Substitutions in a nanobody designed against Gp51

Target sequence, Gp51: MHAKEIRRNMTEEALSVEFVMRGHPRISLAELSEACRLSQASTEFIIEQMVCFGVARRGAFGRYSLTNEYENGII

Starting nanobody, numbered sequentially along the chain: EVQLVESGGGLVQPGRSLTLSCAASGFISSFDIVGWYRQAPGKQRELVAAILPSRIIYADSVKGRFTISRDNAKNSIYLQMNSLRPEDTALYYCAALSAEENRQYWGQGTQVTVSS

Folding the sequences together gives this model.
């Protein structure tokens, strides 16, 4: 119960990051953290996992975007 | 395919209220996140409010003045905007995310202009 609840909440947090990024391309960690109402540590963990799996990419000036592959449904 | 259609925008005086509506052609209960964005001329699009499965988030600039709600029976999302300010002037977009489809849907936008 507690573990499933934690996993569900982590999924929701990742979904909120995705939702914000689809509406705000080239977003900084601080902006993303503020928009999602998540700590910078949690936000950084989520976004770096997304980068690791090819869902997001780091761009210039520390700004993140979703990858074209993810947005186009390739991955 | 789901379509989102916003309505309720217009020209209003500062201090007044407006209610924006977003009607979905599909079942809105199937979306994981629903929300409102806005974009003023020359500015980046910003999240205004969103309903997540376990919480609701608001931009600091609208907290206490705007209220987001959803009515699954009417297949609609609402944004009640009170105490409007000139800086709330923007094109307001409804958005909905389906994790199952890996897809976010957008409306065409409805203009809100707050001016004397």

All structures and effects described here came from computational prediction, and binding was never measured.

The first variant combined P53→N in the binder's CDR2 with L97→M in CDR3. P53 had rested against target E12, and L97 against target F19. Predicted affinity was essentially unchanged, so the starting design remained the running best. N53 made a backbone hydrogen bond to target E12, and the flexible M97 reached target L15 and E18 as well as F19, but the wider contact brought no net benefit.

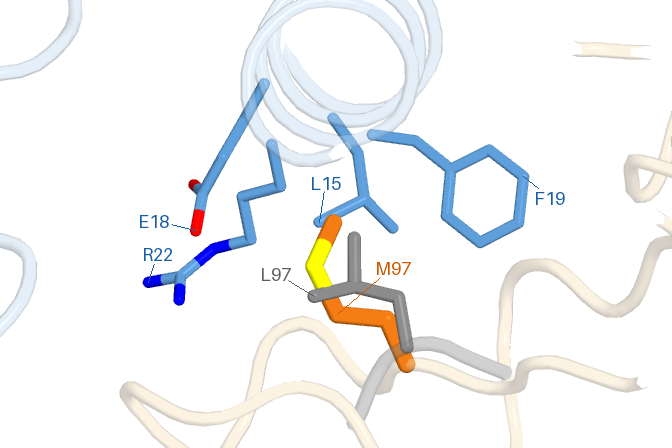
L97→M beside target L15, E18, F19 and R22, with the old side chain in gray, the new one in orange and target residues in blue. Only one of the repeated predictions is pictured each time, with dashes for its possible hydrogen bonds; only those that persist from model to model count as bonds in the text.

I33→Y, P53→N and R55→M were tried together. I33, in CDR1, had packed against target helix residues L15, S16 and F19, while P53 touched target E12 and R55 hydrogen-bonded to the backbone of target C36. Predicted affinity decreased sharply, and the binder could not be placed reliably. Tyrosine may have been too bulky beside the helix, although its effect was not isolated.

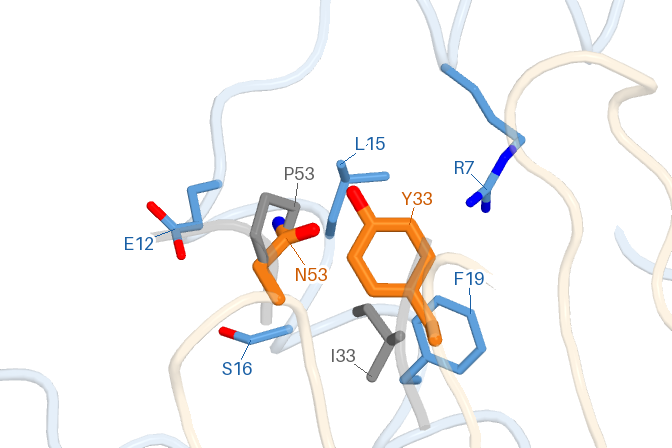
I33→Y and P53→N with target R7, E12, L15, S16 and F19.

Another variant paired I33→L with P53→E, again replacing the residues that lay on the target's L15, S16 and F19 patch and on its E12. The decrease in predicted affinity was large, with no dependable model of the complex. A glutamate next to target E12 could have caused repulsion, and leucine's different branching may have fitted the helix poorly.

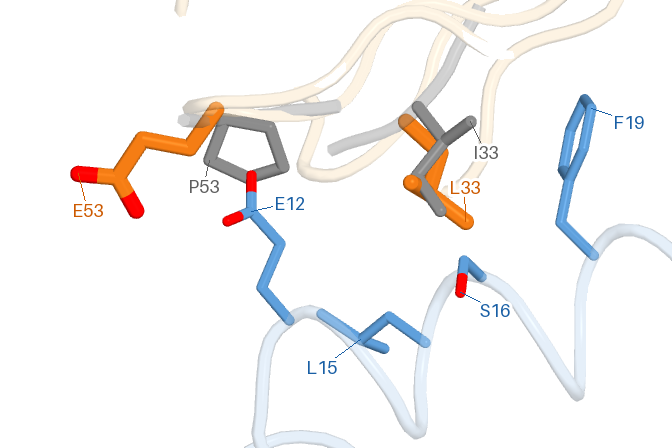
I33→L and P53→E with target E12, L15, S16 and F19.

I33→V shortened the same helix-facing side chain and came with S98→D and N102→P in CDR3. S98 had lacked a consistent partner, whereas N102 had hydrogen-bonded to target R22 and Y70 and packed against the latter. Predicted affinity increased, and all three substitutions entered the running best. V33 kept target L15 and F19, D98 made a backbone hydrogen bond to target R7, and P102 lay against target A3 and Y70 with a backbone hydrogen bond to R22. Binder L97 and E101 also engaged target R7, and E101 formed a salt bridge with target K4. Proline may have stiffened CDR3 in a shape suited to the target's N-terminal helix, but the credit belonged to the set.

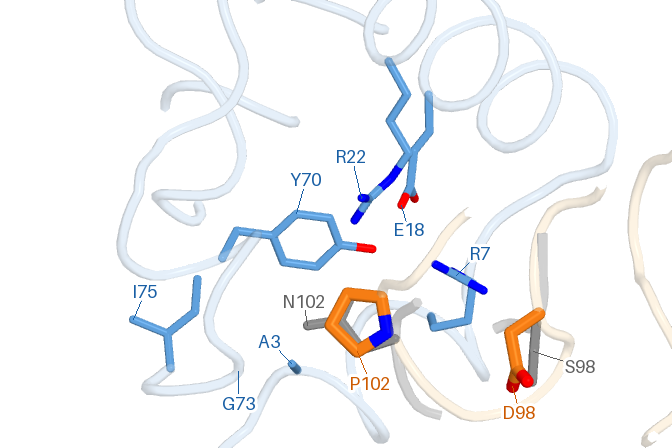
N102→P and S98→D with target A3, R7, E18, R22, Y70, G73 and I75.

P53→R alone replaced the proline resting on target E12. Predicted affinity held about level, and the substitution was not kept. R53 made a backbone hydrogen bond to target E12, while binder R55 lost the salt bridge it had with that glutamate in the running best. The added positive charge seemed only to trade one interaction for another.

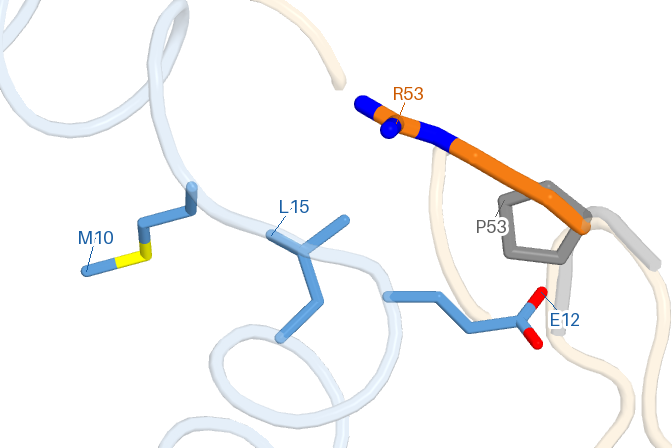
P53→R with target M10, E12 and L15.

The next variant carried V34→E and G35→Y in CDR1 and Q104→V in CDR3. V34 and G35 had only grazed target F19, and Q104 had packed against target F19 and R22. Predicted affinity decreased steeply, leaving no trustworthy binding arrangement. Position 34 usually points into a nanobody's core, where a charge is costly, and tyrosine at 35 may have taken space needed by target F19.

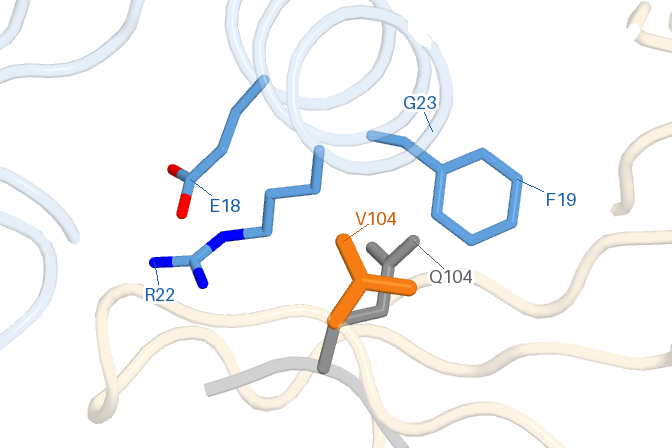
Q104→V, overlaid on the earlier design's pose, with target E18, F19, R22 and G23.

V33→I restored the original isoleucine, alongside P102→G. V33 had touched target L15 and F19, and P102 had contacted target A3, Y70 and R22. The pair decreased predicted affinity. I33 regained target S16, and G102 kept the backbone hydrogen bond to target R22 but lost the packing on A3 and Y70. Binder A99 gained contacts while D32 and L97 lost some. Losing the proline's packing and rigidity was a plausible cause, though isoleucine may have contributed.

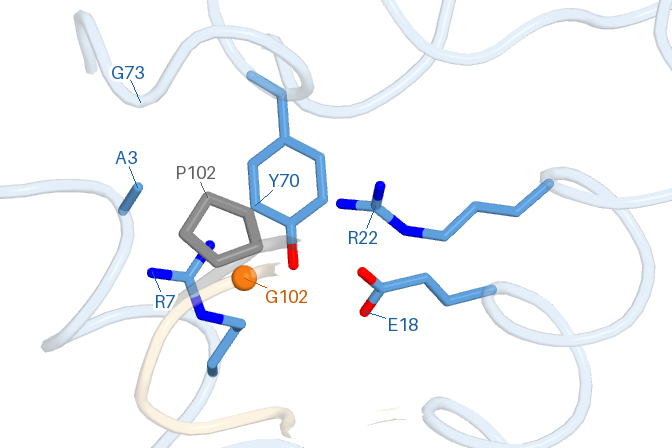
P102→G with target A3, R7, E18, R22, Y70 and G73.

G35→F and Q104→F placed aromatic rings where glycine had skirted target F19 and glutamine had lain against target F19 and R22. A large decrease in predicted affinity followed, and the binder's placement became uncertain. As with tyrosine at binder position 35, crowding of target F19 was a likely explanation.

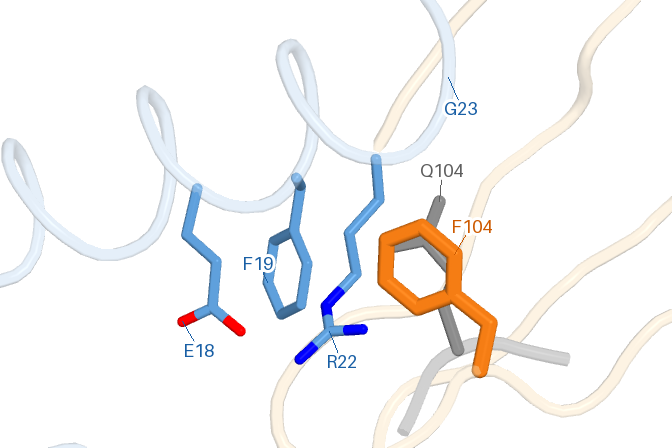
Q104→F with target E18, F19, R22 and G23.

P53→H, I57→V and E100→D came as a group. P53 had touched target E12, I57 had packed against target C36 and R37, and E100 had only brushed target K4 and R7. Predicted affinity decreased greatly, and no reliable complex was available to explain why. Trimming I57 might have weakened CDR2's hold on the target, or histidine might have fitted badly at 53.

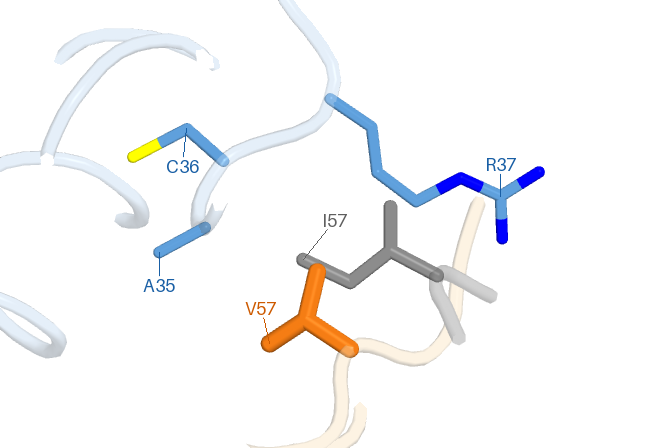
I57→V with target A35, C36 and R37.

Q104→A, on its own, cut back the side chain lying against target F19 and R22. This increased predicted affinity and was carried into the running best. A104 retained only target R22, and binder V33 lost its packing on target L15, so the contacts did not account for the gain. Perhaps a long polar side chain had been costly to confine beside the target's aromatic ring.

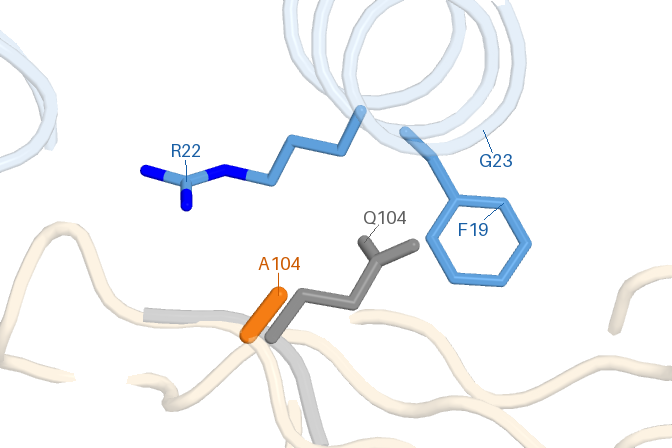
Q104→A with target F19, R22 and G23.

In CDR2, L52→N was combined with P53→R and R55→M. L52 had packed against target E12 and S16, P53 had touched E12, and R55 had formed a salt bridge with E12 and a hydrogen bond to the target's C36 backbone. Predicted affinity decreased. N52 hydrogen-bonded to target S16 and the E12 backbone, R53 lay against target E12 and L15, and M55 merely packed against E12. The new hydrogen bonds may not have repaid the loss of leucine's nonpolar surface and R55's polar interactions.

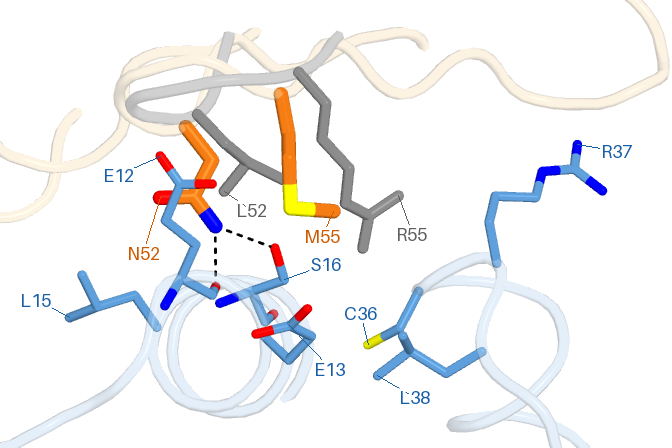
L52→N and R55→M with target E12, E13, L15, S16, C36, R37 and L38.

A99→L enlarged a CDR3 residue that had been in marginal contact with target R7. The result was a decrease in predicted affinity. Leucine's contact was just as marginal, so the interface offered no clear reason. The larger hydrophobic group may have been left exposed or disturbed the loop.

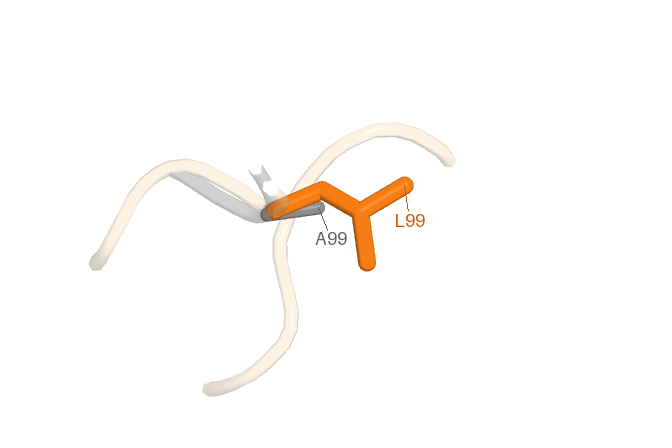
A99→L, with no target residue near enough to be drawn.

L97→G and E100→D changed a leucine that had rested on target E18 and F19 and a glutamate at the fringe of target K4 and R7. Together they decreased predicted affinity. G97 kept only a faint contact with target R7. New salt bridges joined binder D100 to target R8 and binder D32 to target R7, while binder E101 stopped packing against target K4. The added charge pairs apparently could not replace leucine's cover over target F19.

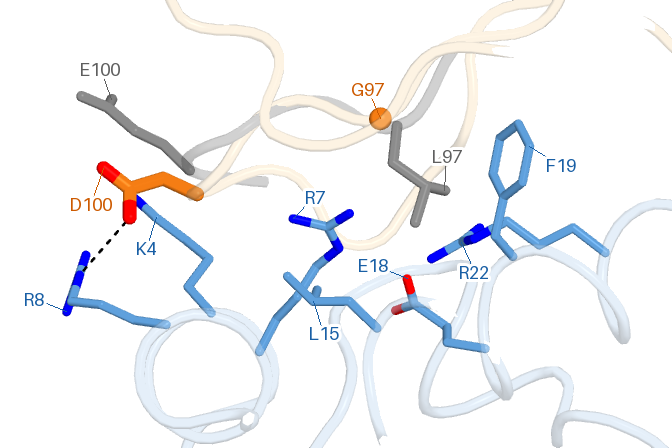
L97→G and E100→D with target K4, R7, R8, L15, E18, F19 and R22.

A50→M in CDR2 was paired with E101→R in CDR3. A50 had touched target F19, and E101 had packed and formed a salt bridge with target K4, besides making a backbone hydrogen bond to target R7. Predicted affinity increased, making this variant the running best. M50 reached target S16 as well as F19, and binder V33 regained target L15. R101 kept the backbone bond but gave up target K4. Fuller packing against the helix probably outweighed that loss, although neither substitution was tested alone.

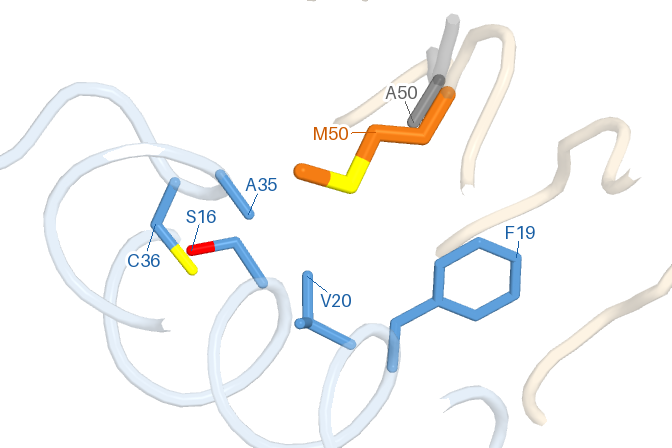
A50→M with target S16, F19, V20, A35 and C36.

The following variant contained S54→T and E100→D. S54 had hydrogen-bonded to target E12 through both backbone and side chain, and E100 had scarcely reached target K4 and R7. There was no appreciable change in predicted affinity, and the running best stood. T54 preserved the hydrogen bonds and added packing against target E12, while D100 stayed peripheral. Keeping the hydroxyl likely explained the tolerance at 54.

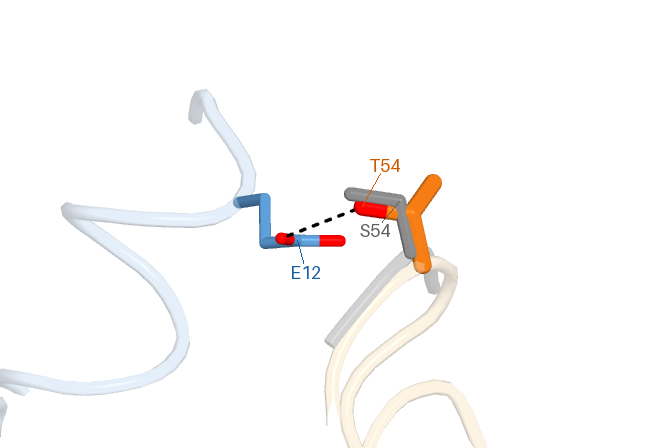
S54→T with target E12.

L97→F and A104→F introduced rings where leucine had contacted target E18 and F19 and alanine had contacted target R22. Predicted affinity decreased. F97 spread over target L15, E18, F19 and R22, and F104 touched F19 and R22. However, binder D98 and R101 lost their backbone hydrogen bonds to target R7, and binder R45 no longer packed against target G23. The extra bulk seemed to push CDR3 out of its earlier fit.

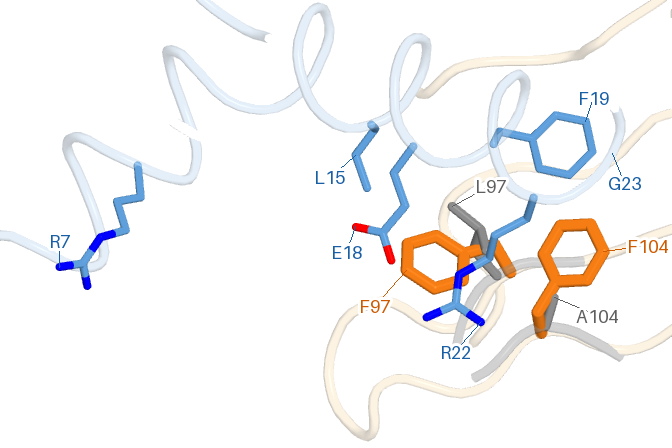
L97→F and A104→F with target R7, L15, E18, F19, R22 and G23.

G35→D and P102→E replaced the glycine bordering target F19 and the proline that had contacted target A3, Y70 and R22. Predicted affinity showed a large decrease, and no convincing complex emerged. Aspartate may have forced both bulk and charge against target F19, while glutamate would have removed proline's constraint on the loop.

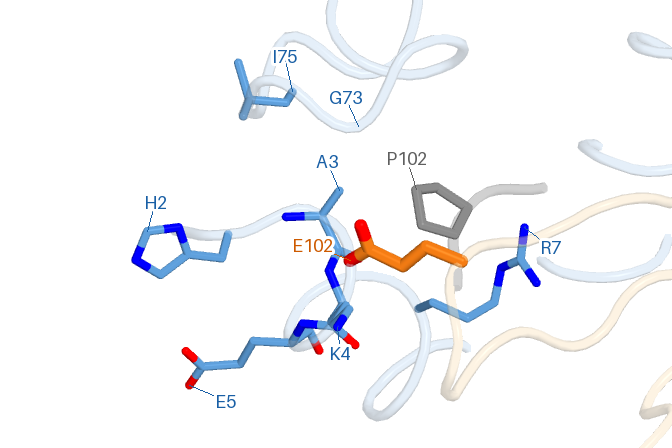
P102→E, overlaid on the earlier design's pose, with target H2, A3, K4, E5, R7, G73 and I75.

G35→I, R55→E and A95→I were made together. G35 had bordered target F19, A95 had packed against it, and R55 by then made only light contact with target E12, C36, R37 and L38. Predicted affinity decreased sharply, with the binding mode unresolved. The isoleucines could have overfilled the space around target F19, and E55 could have repelled target E12.

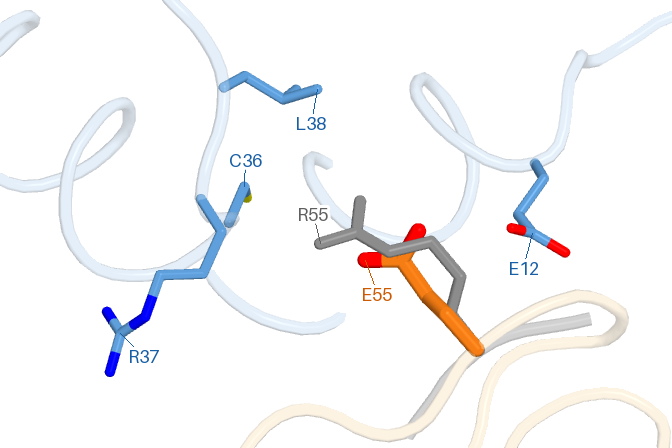
R55→E, overlaid on the earlier design's pose, with target E12, C36, R37 and L38.

The best design overall carried I33→V, A50→M, S98→D, E101→R, N102→P and Q104→A, and its predicted affinity was far higher than that of the starting nanobody.

Final sequence: EVQLVESGGGLVQPGRSLTLSCAASGFISSFDVVGWYRQAPGKQRELVAMILPSRIIYADSVKGRFTISRDNAKNSIYLQMNSLRPEDTALYYCAALDAERPRAYWGQGTQVTVSS

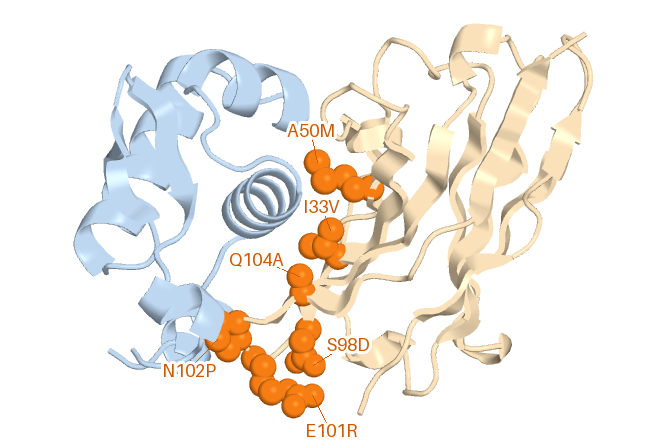
The whole final complex, with the target in pale blue, the binder in pale orange and side chains that differ from the start as orange spheres.

The final interface, modelled with confidence, centred on target F19, which was surrounded by binder V33, Y37, L47, M50, A95 and L97. The predictions favored a largely nonpolar lining that left room for this ring, with valine at 33, methionine at 50, leucine at 97 and alanine nearby at 104. Only the gain from alanine at 104 was isolated. They also favored keeping binder G35, since every variant that replaced it lost much predicted affinity, though each carried other substitutions too.

Around that centre, the predictions favored proline at binder position 102 against target A3 and Y70, and a CDR3 shape that let 98 and 101 make backbone hydrogen bonds to target R7. In CDR2 they favored keeping L52 and a small hydroxyl side chain at 54 beside target E12, and I57 against target C36 and R37. Binder Y58 and D60 also held target R37, and framework residues Y37, R45 and W106 covered target G23, but none of these was varied. The modelled outcomes argued against added bulk around target F19, acidic residues near target E12 and leucine at binder position 99, and extra contacts alone were a poor guide to predicted affinity.